The target is a glyoxalase from the Terrabacteria group, possibly one domain of it: MPLRRREFLAMVDSRPVFDQINLVVRDMRAMVEFYERLGVEIAPTIAPWDRHHRTIAAAEGIDFDLDSTAFATQWNQGWPRGQTGPVLGFRLDSAEAVDATYDDLTSAGYVGQQPPYDGFMGARYAVVADPEGNSVGLMSPRDPALSTIPQPPDDEAN

The starting design is a 63-residue minibinder: MDEELIELYMKSQQDVRYYSTKEELIESIEEIEDFLENNDLSPKEKRALQYLINALRKKLKKR

Modelled complex:
């Protein structure tokens, strides 16, 4: 009997790696002010990205970004409207692993938010919700040759 | 011009953040330097682009 795809992946030493937090925020100015007062370095940026995507400088291997609610809907079509909070990001072994893991989780009854697609970062990306409703991002390794440049959200449309 | 700056910023941030060959880092730095020399930019815009050059140079040193 062939193993189920998830059981096969578990037999390979290729476990997902927690490496990213995208914190979705409603009031970017207030959030930036808080983290700056905490003493965290936030990379300087330009308009209109200053309202939609800020990168918190980190010395370790975890990416920590502040994303506007409008920008979050560009990479997560199922992001609940108006909601704020973290998306916990895990790096998987391959694009195929992203698709297989999303299919396995949604087949098991977990809620899908963003079906797998080729994201602007040059990586396969998907989002599921855990049983408590927290968003969990699944991302393949990046291929820079496949990266595209996202457009900032249209603020007036929101 | 604003659209060109927006695209340059995001491309350069990706080059800093995720990966780049030595040649790609050098090209990215040169592109930003050319943009700084050939465009009238606000102080905030200059600061953001100079930050990226500094980050790219640090990454290039590690290569």
């Amino acid at each position: 009997m062939p193993l189920r795809r998830r059981e096969f992946l578990a037999m390979v030493d290729s476990r997902p790696v927690f490496d990213q937090i995208n914190l979705v925020v409603r009031d970017m100015r207030a959030m930036v002010e808080f983290y700056e007062r905490l003493g965290v370095e936030i990379a300087p940026t330009i308009a209109p990205w200053d309202r939609h995507h800020r990168t918190i400088a980190a010395a370790e291997g975890i990416d920590f970004d502040l994303d506007s609610t409008a920008f979050a809907t560009q990479w997560n079509q199922g992001w609940p409207r108006g909601q704020t909070g973290p998306v916990l990001g895990f790096r998987l072994d391959s694009a195929e692993a992203v698709d297989a893991t999303y299919d396995d989780l949604t087949s098991a009854g977990y809620v899908g938010q963003q079906p797998p697609y080729d994201g602007f970062m040059g990586a396969r990306y998907a989002v599921v919700a855990d049983p408590e409703g927290n968003s969990v991002g699944l991302m393949s390794p990046r291929d820079p040759a496949l990266s595209t440049i996202p457009q900032p959200p249209d603020d007036e449309a929101n | 011009m604003d659209e060109e700056l927006i695209e340059l910023y995001m491309k350069s941030q990706q080059d800093v953040r995720y990966y780049s060959t030595k040649e790609e880092l050098i090209e990215s730095i040169e592109e930003i330097e050319d943009f700084l020399e050939n465009n009238d930019l606000s102080p905030k815009e200059k600061r953001a682009l100079q930050y990226l050059i500094n980050a790219l140079r640090k990454k290039l040193k590690k290569r």

On the target, the site comprises a proline-rich stretch from Glu41 to Asp50, strands bearing His53, Thr55, Asp63 and Asp65, the hydrophobic pair Phe120 and Met121, and a mostly looped segment from Arg142 to Pro152. The binder lays helix 1 across this surface, with helix 3 beside target residues 43 to 46. All structures and binding effects here come from calculation, not experiment.

The first step changes the binder's Glu7 to Ile, Gln14 to Lys and Tyr51 to Leu, and predicted affinity decreases sharply. The original residues meet target Ile149, the Thr148 backbone, and Ala43 and Pro44, respectively. The variant cannot be placed reliably, so its contacts offer no explanation.

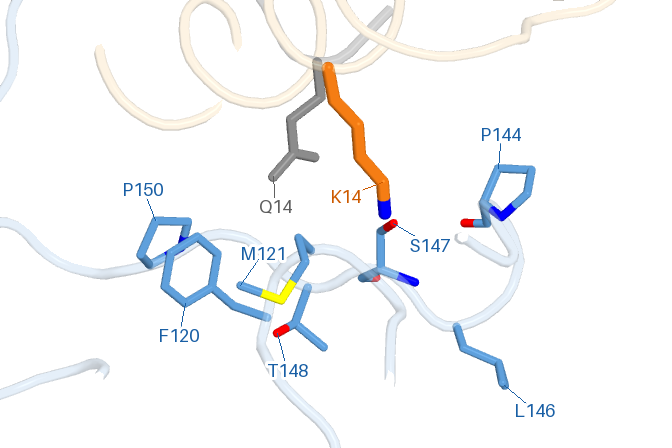
Gln14 to Lys, overlaid on the earlier pose near target Phe120 and Thr148, with the old side chain gray, the new orange and the target blue. Only one of the repeated predictions is pictured each time, with dashes for its possible hydrogen bonds; the text goes by what most predictions agree on, which may be fewer bonds.

Glu3 to Asp, Met10 to Gln and Arg17 to Ala are strongly disfavored by the calculation. No dependable pose emerges, but the edits remove a hydrophobic side chain from target Trp49, Ile149 and Pro150, and the charge that pairs with target Asp63 and Asp65. Either loss could be costly.

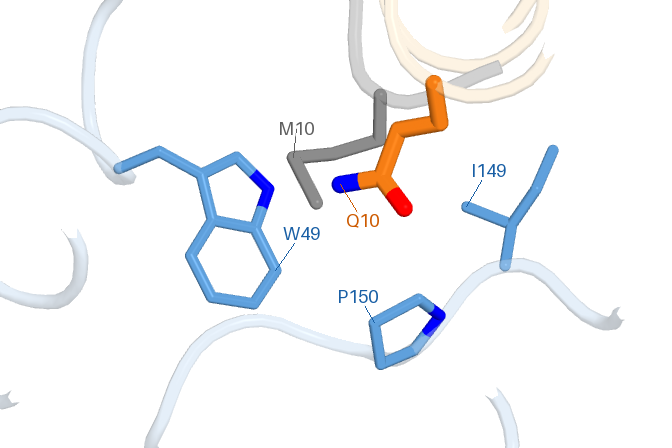
Met10 to Gln beside target Trp49, Ile149 and Pro150.

With Arg17 to Lys, Glu45 to Pro and Tyr51 to Leu, computed binding goes far down, and the pose is uncertain. Lysine keeps the charge but may bridge two target aspartates less well than arginine's broad guanidinium, while proline may disturb helix 3.

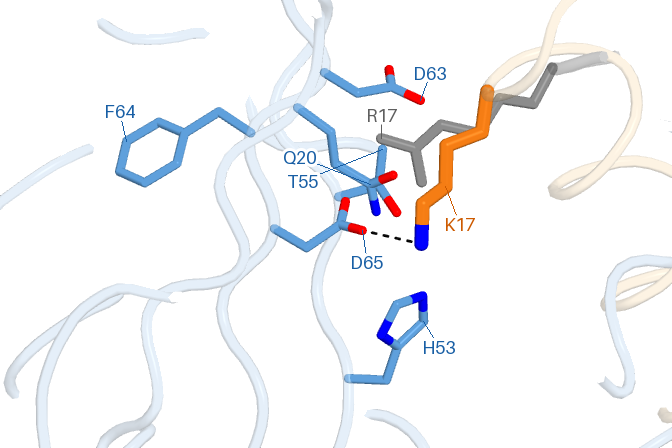
Arg17 to Lys near target Asp63 and Asp65.

Next come Ile6 to Thr, Tyr9 to Phe and Glu45 to Phe, and predicted affinity decreases. In the baseline, Ile6 rests on target Pro48, Trp49 and Pro152, and Tyr9 hydrogen-bonds to target Pro44 and Thr45. Losing hydrophobic bulk or that hydroxyl might matter, though the new contacts are unresolved.

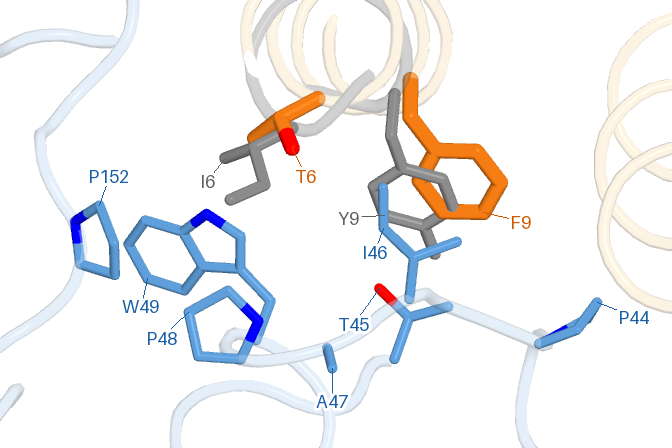
Tyr9 to Phe and Ile6 to Thr along target Pro44 through Trp49.

Gln14 to Thr with Tyr18 to Glu leaves computed binding about level. Position 14 trades its bond to target Thr148 for packing against Met121 and Arg142, and position 18 still touches that arginine. The starting design remains the baseline.

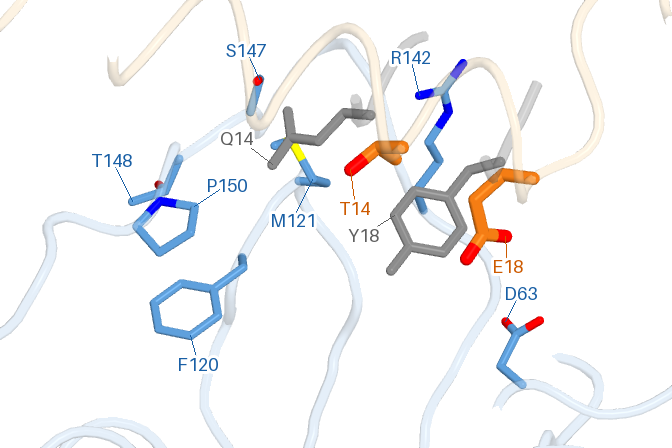
Gln14 to Thr and Tyr18 to Glu near target Met121 and Arg142.

On changing Glu7 to Asn and Gln14 to Ile, predicted affinity increases. Asn7 stays against target Ile149 and adds a hydrogen bond to Gln151. Ile14 gives up the backbone bond and settles among target Phe120, Met121 and Pro150, a nonpolar patch that plausibly suits it. Both edits enter the baseline.

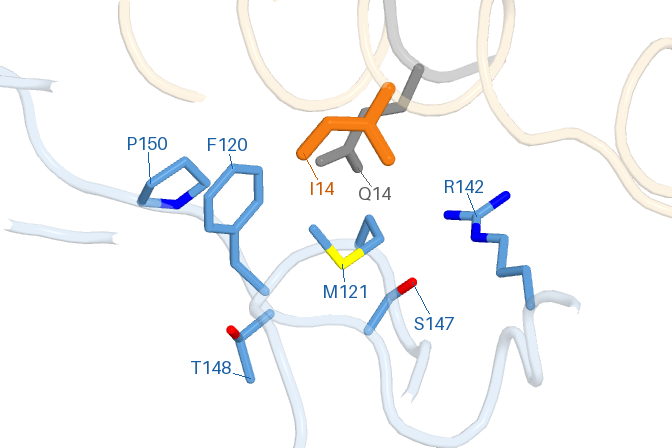
Gln14 to Ile among target Phe120, Met121 and Pro150.

The calculation heavily disfavors Leu5 to Pro, Arg17 to Ser and Tyr51 to Phe. The variant has no trustworthy placement, but proline could distort helix 1, serine cannot form the salt bridges, and phenylalanine lacks the hydroxyl that bonds to target Glu41 in this baseline.

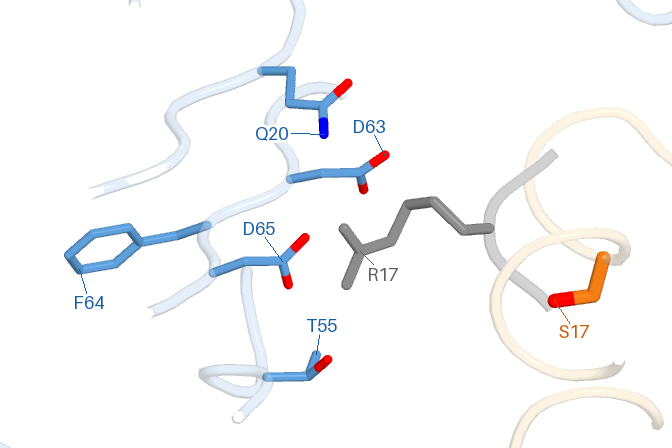
Arg17 to Ser, overlaid on the earlier pose near target Asp63 and Asp65.

The next step combines Tyr9 to Phe, Gln13 to Tyr and Glu24 to Met, and computed binding goes up. Tyr13 keeps a hydrogen bond to target Thr55 while adding packing and a bond to His53. That may outweigh Phe9's lost hydrogen bonds and the salt bridge to target Arg142 lost at position 24, which still touches target Pro144. All three are carried forward.

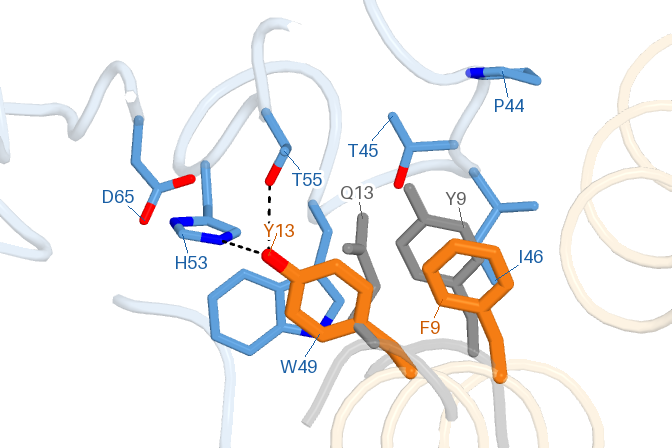
Tyr9 to Phe and Gln13 to Tyr near target Thr45, His53 and Thr55.

Phe9 to Tyr, Lys44 to Gln and Glu45 to Asp are favored by the calculation and join the baseline. The restored tyrosine regains its bond to target Thr45 and its contact with Trp49. Gln44 replaces a salt bridge to target Asp50 with hydrogen bonds to Asp50 and the Thr45 backbone, and Asp45 bonds to the backbone of target Ala47. This polar network probably helps, though no edit is isolated.

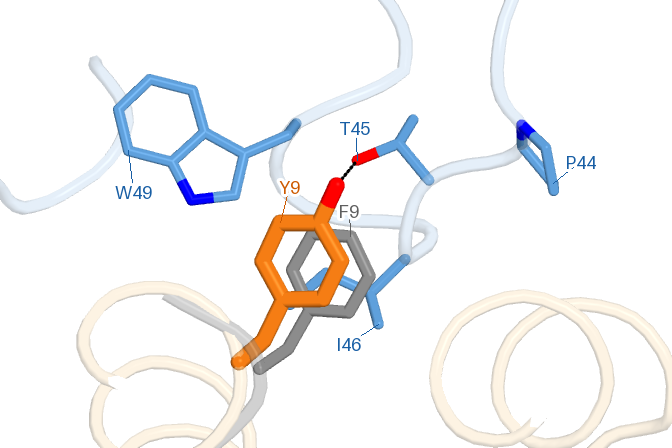
Phe9 to Tyr beside target Thr45, Ile46 and Trp49.

After Ile6 to Leu, Asp45 to Val and Ala48 to Arg, predicted affinity decreases steeply, with no reliable pose. Valine cannot make aspartate's side-chain hydrogen bond, and arginine may be too large where Ala48 lies against target Thr45 and Ile46.

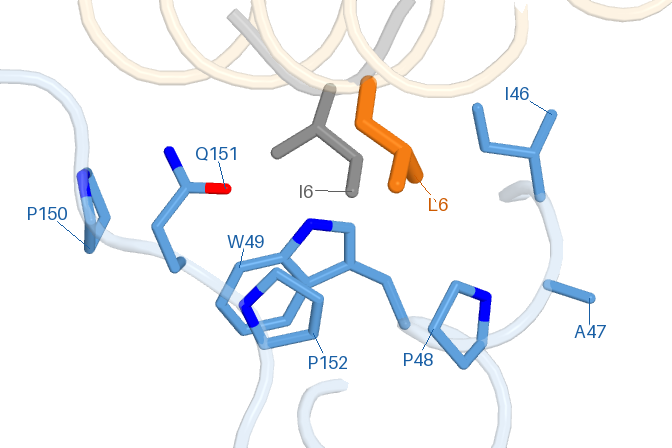
Ile6 to Leu near target Pro48 and Pro152.

Asn7 to His and Tyr13 to Phe leave predicted affinity essentially unchanged, and the baseline stands. Hydrogen bonds to target Gln151, His53 and Thr55 disappear, but Phe13 still lies against His53 and binder Ile14 regains target Phe120. The ring at position 13 may therefore matter more than its hydroxyl.

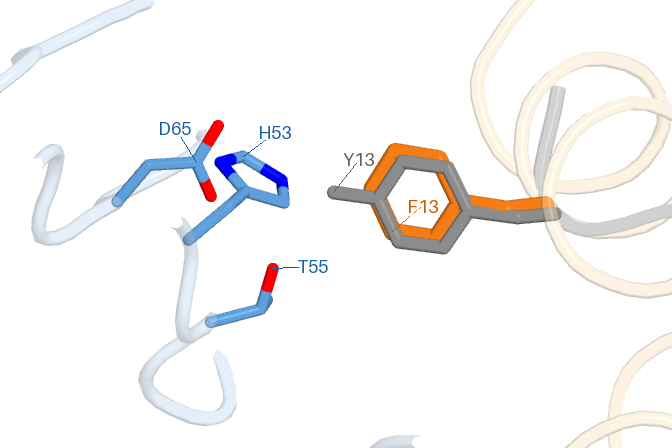
Tyr13 to Phe beside target His53 and Thr55.

Arg17 to Asn with Tyr51 to Met sends computed binding far down. The short, neutral Asn17 loses target Thr55, Asp63 and Asp65 altogether, while Met51 keeps target Pro44 but not Ala43. The missing salt bridges are the likelier cause.

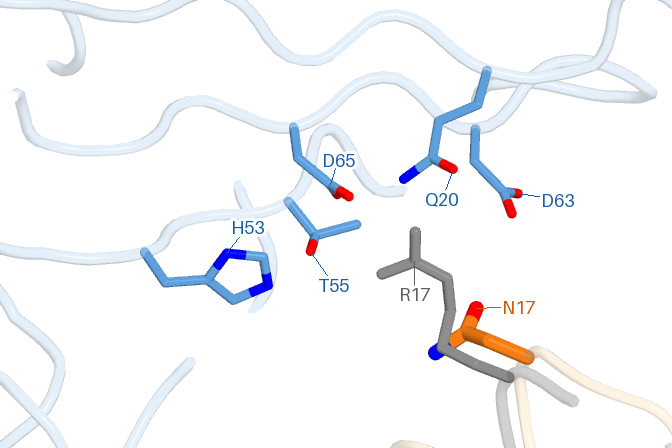
Arg17 to Asn near target Thr55, Asp63 and Asp65.

Ile6 to Gln, Asp15 to Ile and Pro43 to Glu are disfavored by the calculation. Polar Gln6 exchanges target Pro48 for Trp49, Ile15 loses a salt bridge to target Arg142, and position 43 makes no lasting contact either way. Either of the first two edits could account for the decline.

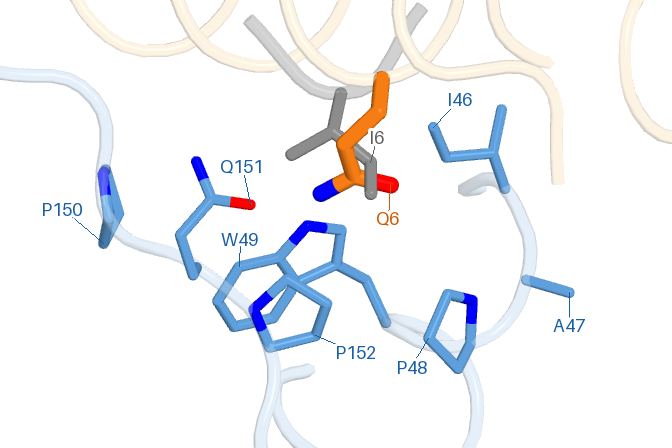
Ile6 to Gln among target Pro48, Trp49 and Pro152.

With Tyr9 to Arg, Arg17 to Asn and Tyr19 to Gln, predicted affinity decreases greatly. Arg9 finds new hydrogen bonds to target His53, but Asn17 only grazes target Asp63, and Gln19 leaves target Pro144. The added bonds apparently cannot replace the lost salt bridges and packing.

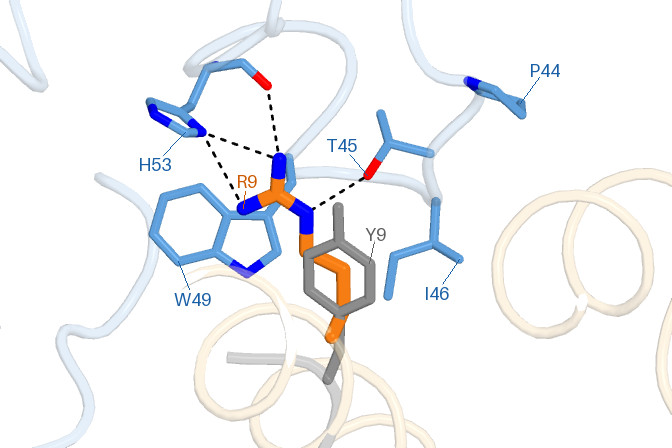
Tyr9 to Arg near target Thr45, Trp49 and His53.

For Glu3 to Gln, Met10 to Trp and Asp15 to Val, computed binding goes up, giving a new baseline. Trp10 retains target Trp49, Ile149 and Pro150 and also reaches His53 and Phe120, suggesting that the indole fills this hollow more completely. Gln3 gains a bond to target Gln151 as binder Asn7 loses its own. Val15 gives up the salt bridge to target Arg142, which is evidently dispensable here.

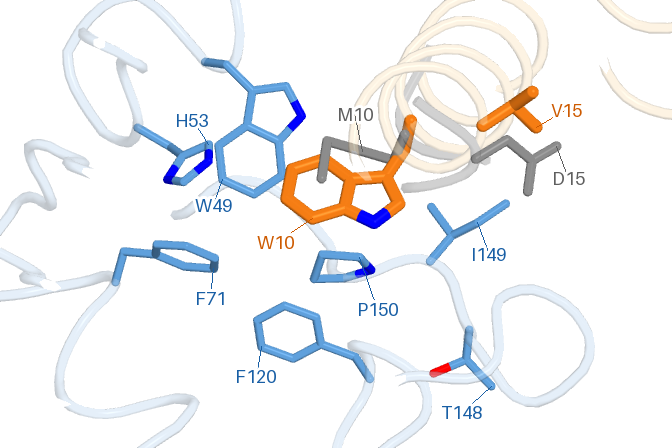
Met10 to Trp and Asp15 to Val, with target Trp49, His53, Phe120 and Pro150.

Leu5 to Trp, Ile14 to Met and Gln44 to Lys bring computed binding down. Trp5 still reaches only target Ile46, and position 14 shifts from target Pro144 to Met121. Lys44 recovers the salt bridge to target Asp50 but loses the Thr45 backbone bond. That loss may contribute, as may binder Arg17's lost bond to target Thr55.

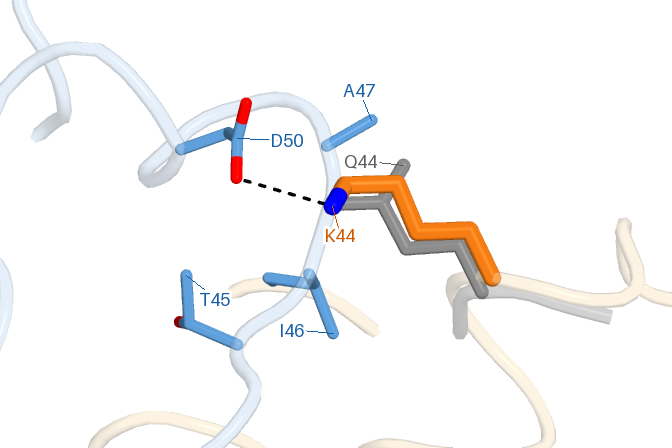
Gln44 to Lys near target Thr45, Ala47 and Asp50.

Met1 to Glu, Leu5 to Phe and Trp10 to Lys are strongly disfavored by the calculation. The new arrangement is uncertain, but putting a charge where the indole met mostly aromatic and nonpolar target residues is a plausible cause.

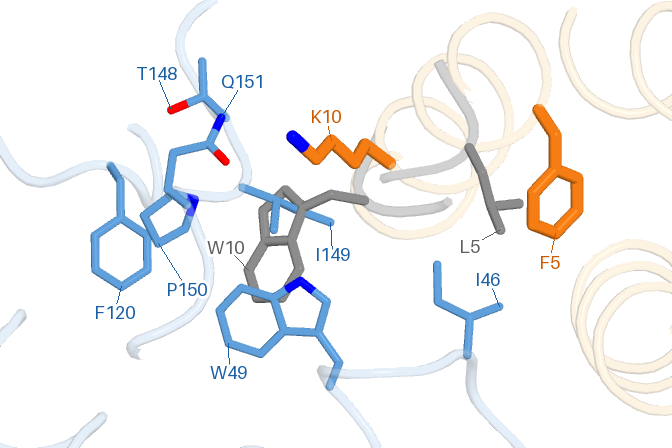
Trp10 to Lys and Leu5 to Phe near target Ile46, Trp49 and Phe120.

Upon Trp10 to Tyr, Arg17 to Tyr and Asp45 to Gln, predicted affinity decreases sharply. The smaller Tyr10 misses target His53 and Phe120, Tyr17 touches target Thr55 but forms no salt bridges, and Gln45 loses the bond to target Ala47. Each loss could contribute.

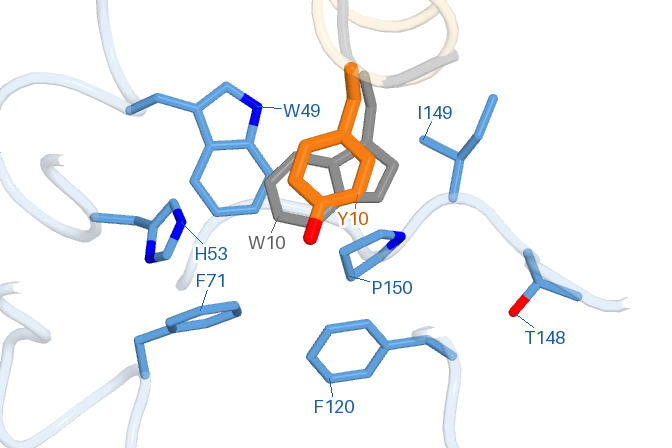
Trp10 to Tyr among target Trp49, His53 and Phe120.

The best design is the baseline from the step that introduced Trp10, with predicted affinity far above the start and a confidently modelled interface. It carries Glu3 to Gln, Glu7 to Asn, Met10 to Trp, Gln13 to Tyr, Gln14 to Ile, Asp15 to Val, Glu24 to Met, Lys44 to Gln and Glu45 to Asp.

Its sequence is: MDQELINLYWKSYIVVRYYSTKEMLIESIEEIEDFLENNDLSPQDKRALQYLINALRKKLKKR

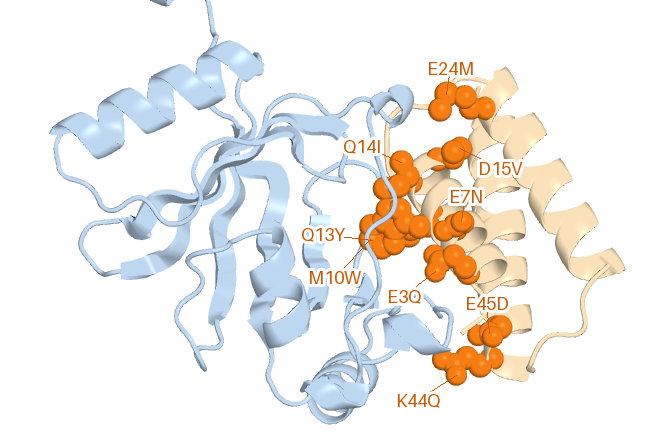
The final complex, with the target pale blue, the binder pale orange and side chains that differ from the start as orange spheres.

The predictions favor a binder whose helix 1 presents arginine at 17 to target Asp63 and Asp65, tryptophan at 10 to the hollow around target Trp49 and Phe120, and an aromatic ring at 13 to target His53. Around these, they favor isoleucine at 6 and 14 and tyrosine at 9. On helix 3, they favor Gln44 and Asp45 bonding to the target backbone, a small Ala48, and Tyr51 against target Ala43 and Pro44.

Because edits always come in groups, these preferences are inferences. The most consistent warning is against replacing binder Arg17, since every variant lacking it, even with lysine, is predicted to bind far more weakly. The predictions also discourage glutamine or lysine at 10, substitutions for Ile6, bulk at 48, and proline at helical contact positions 5 and 45.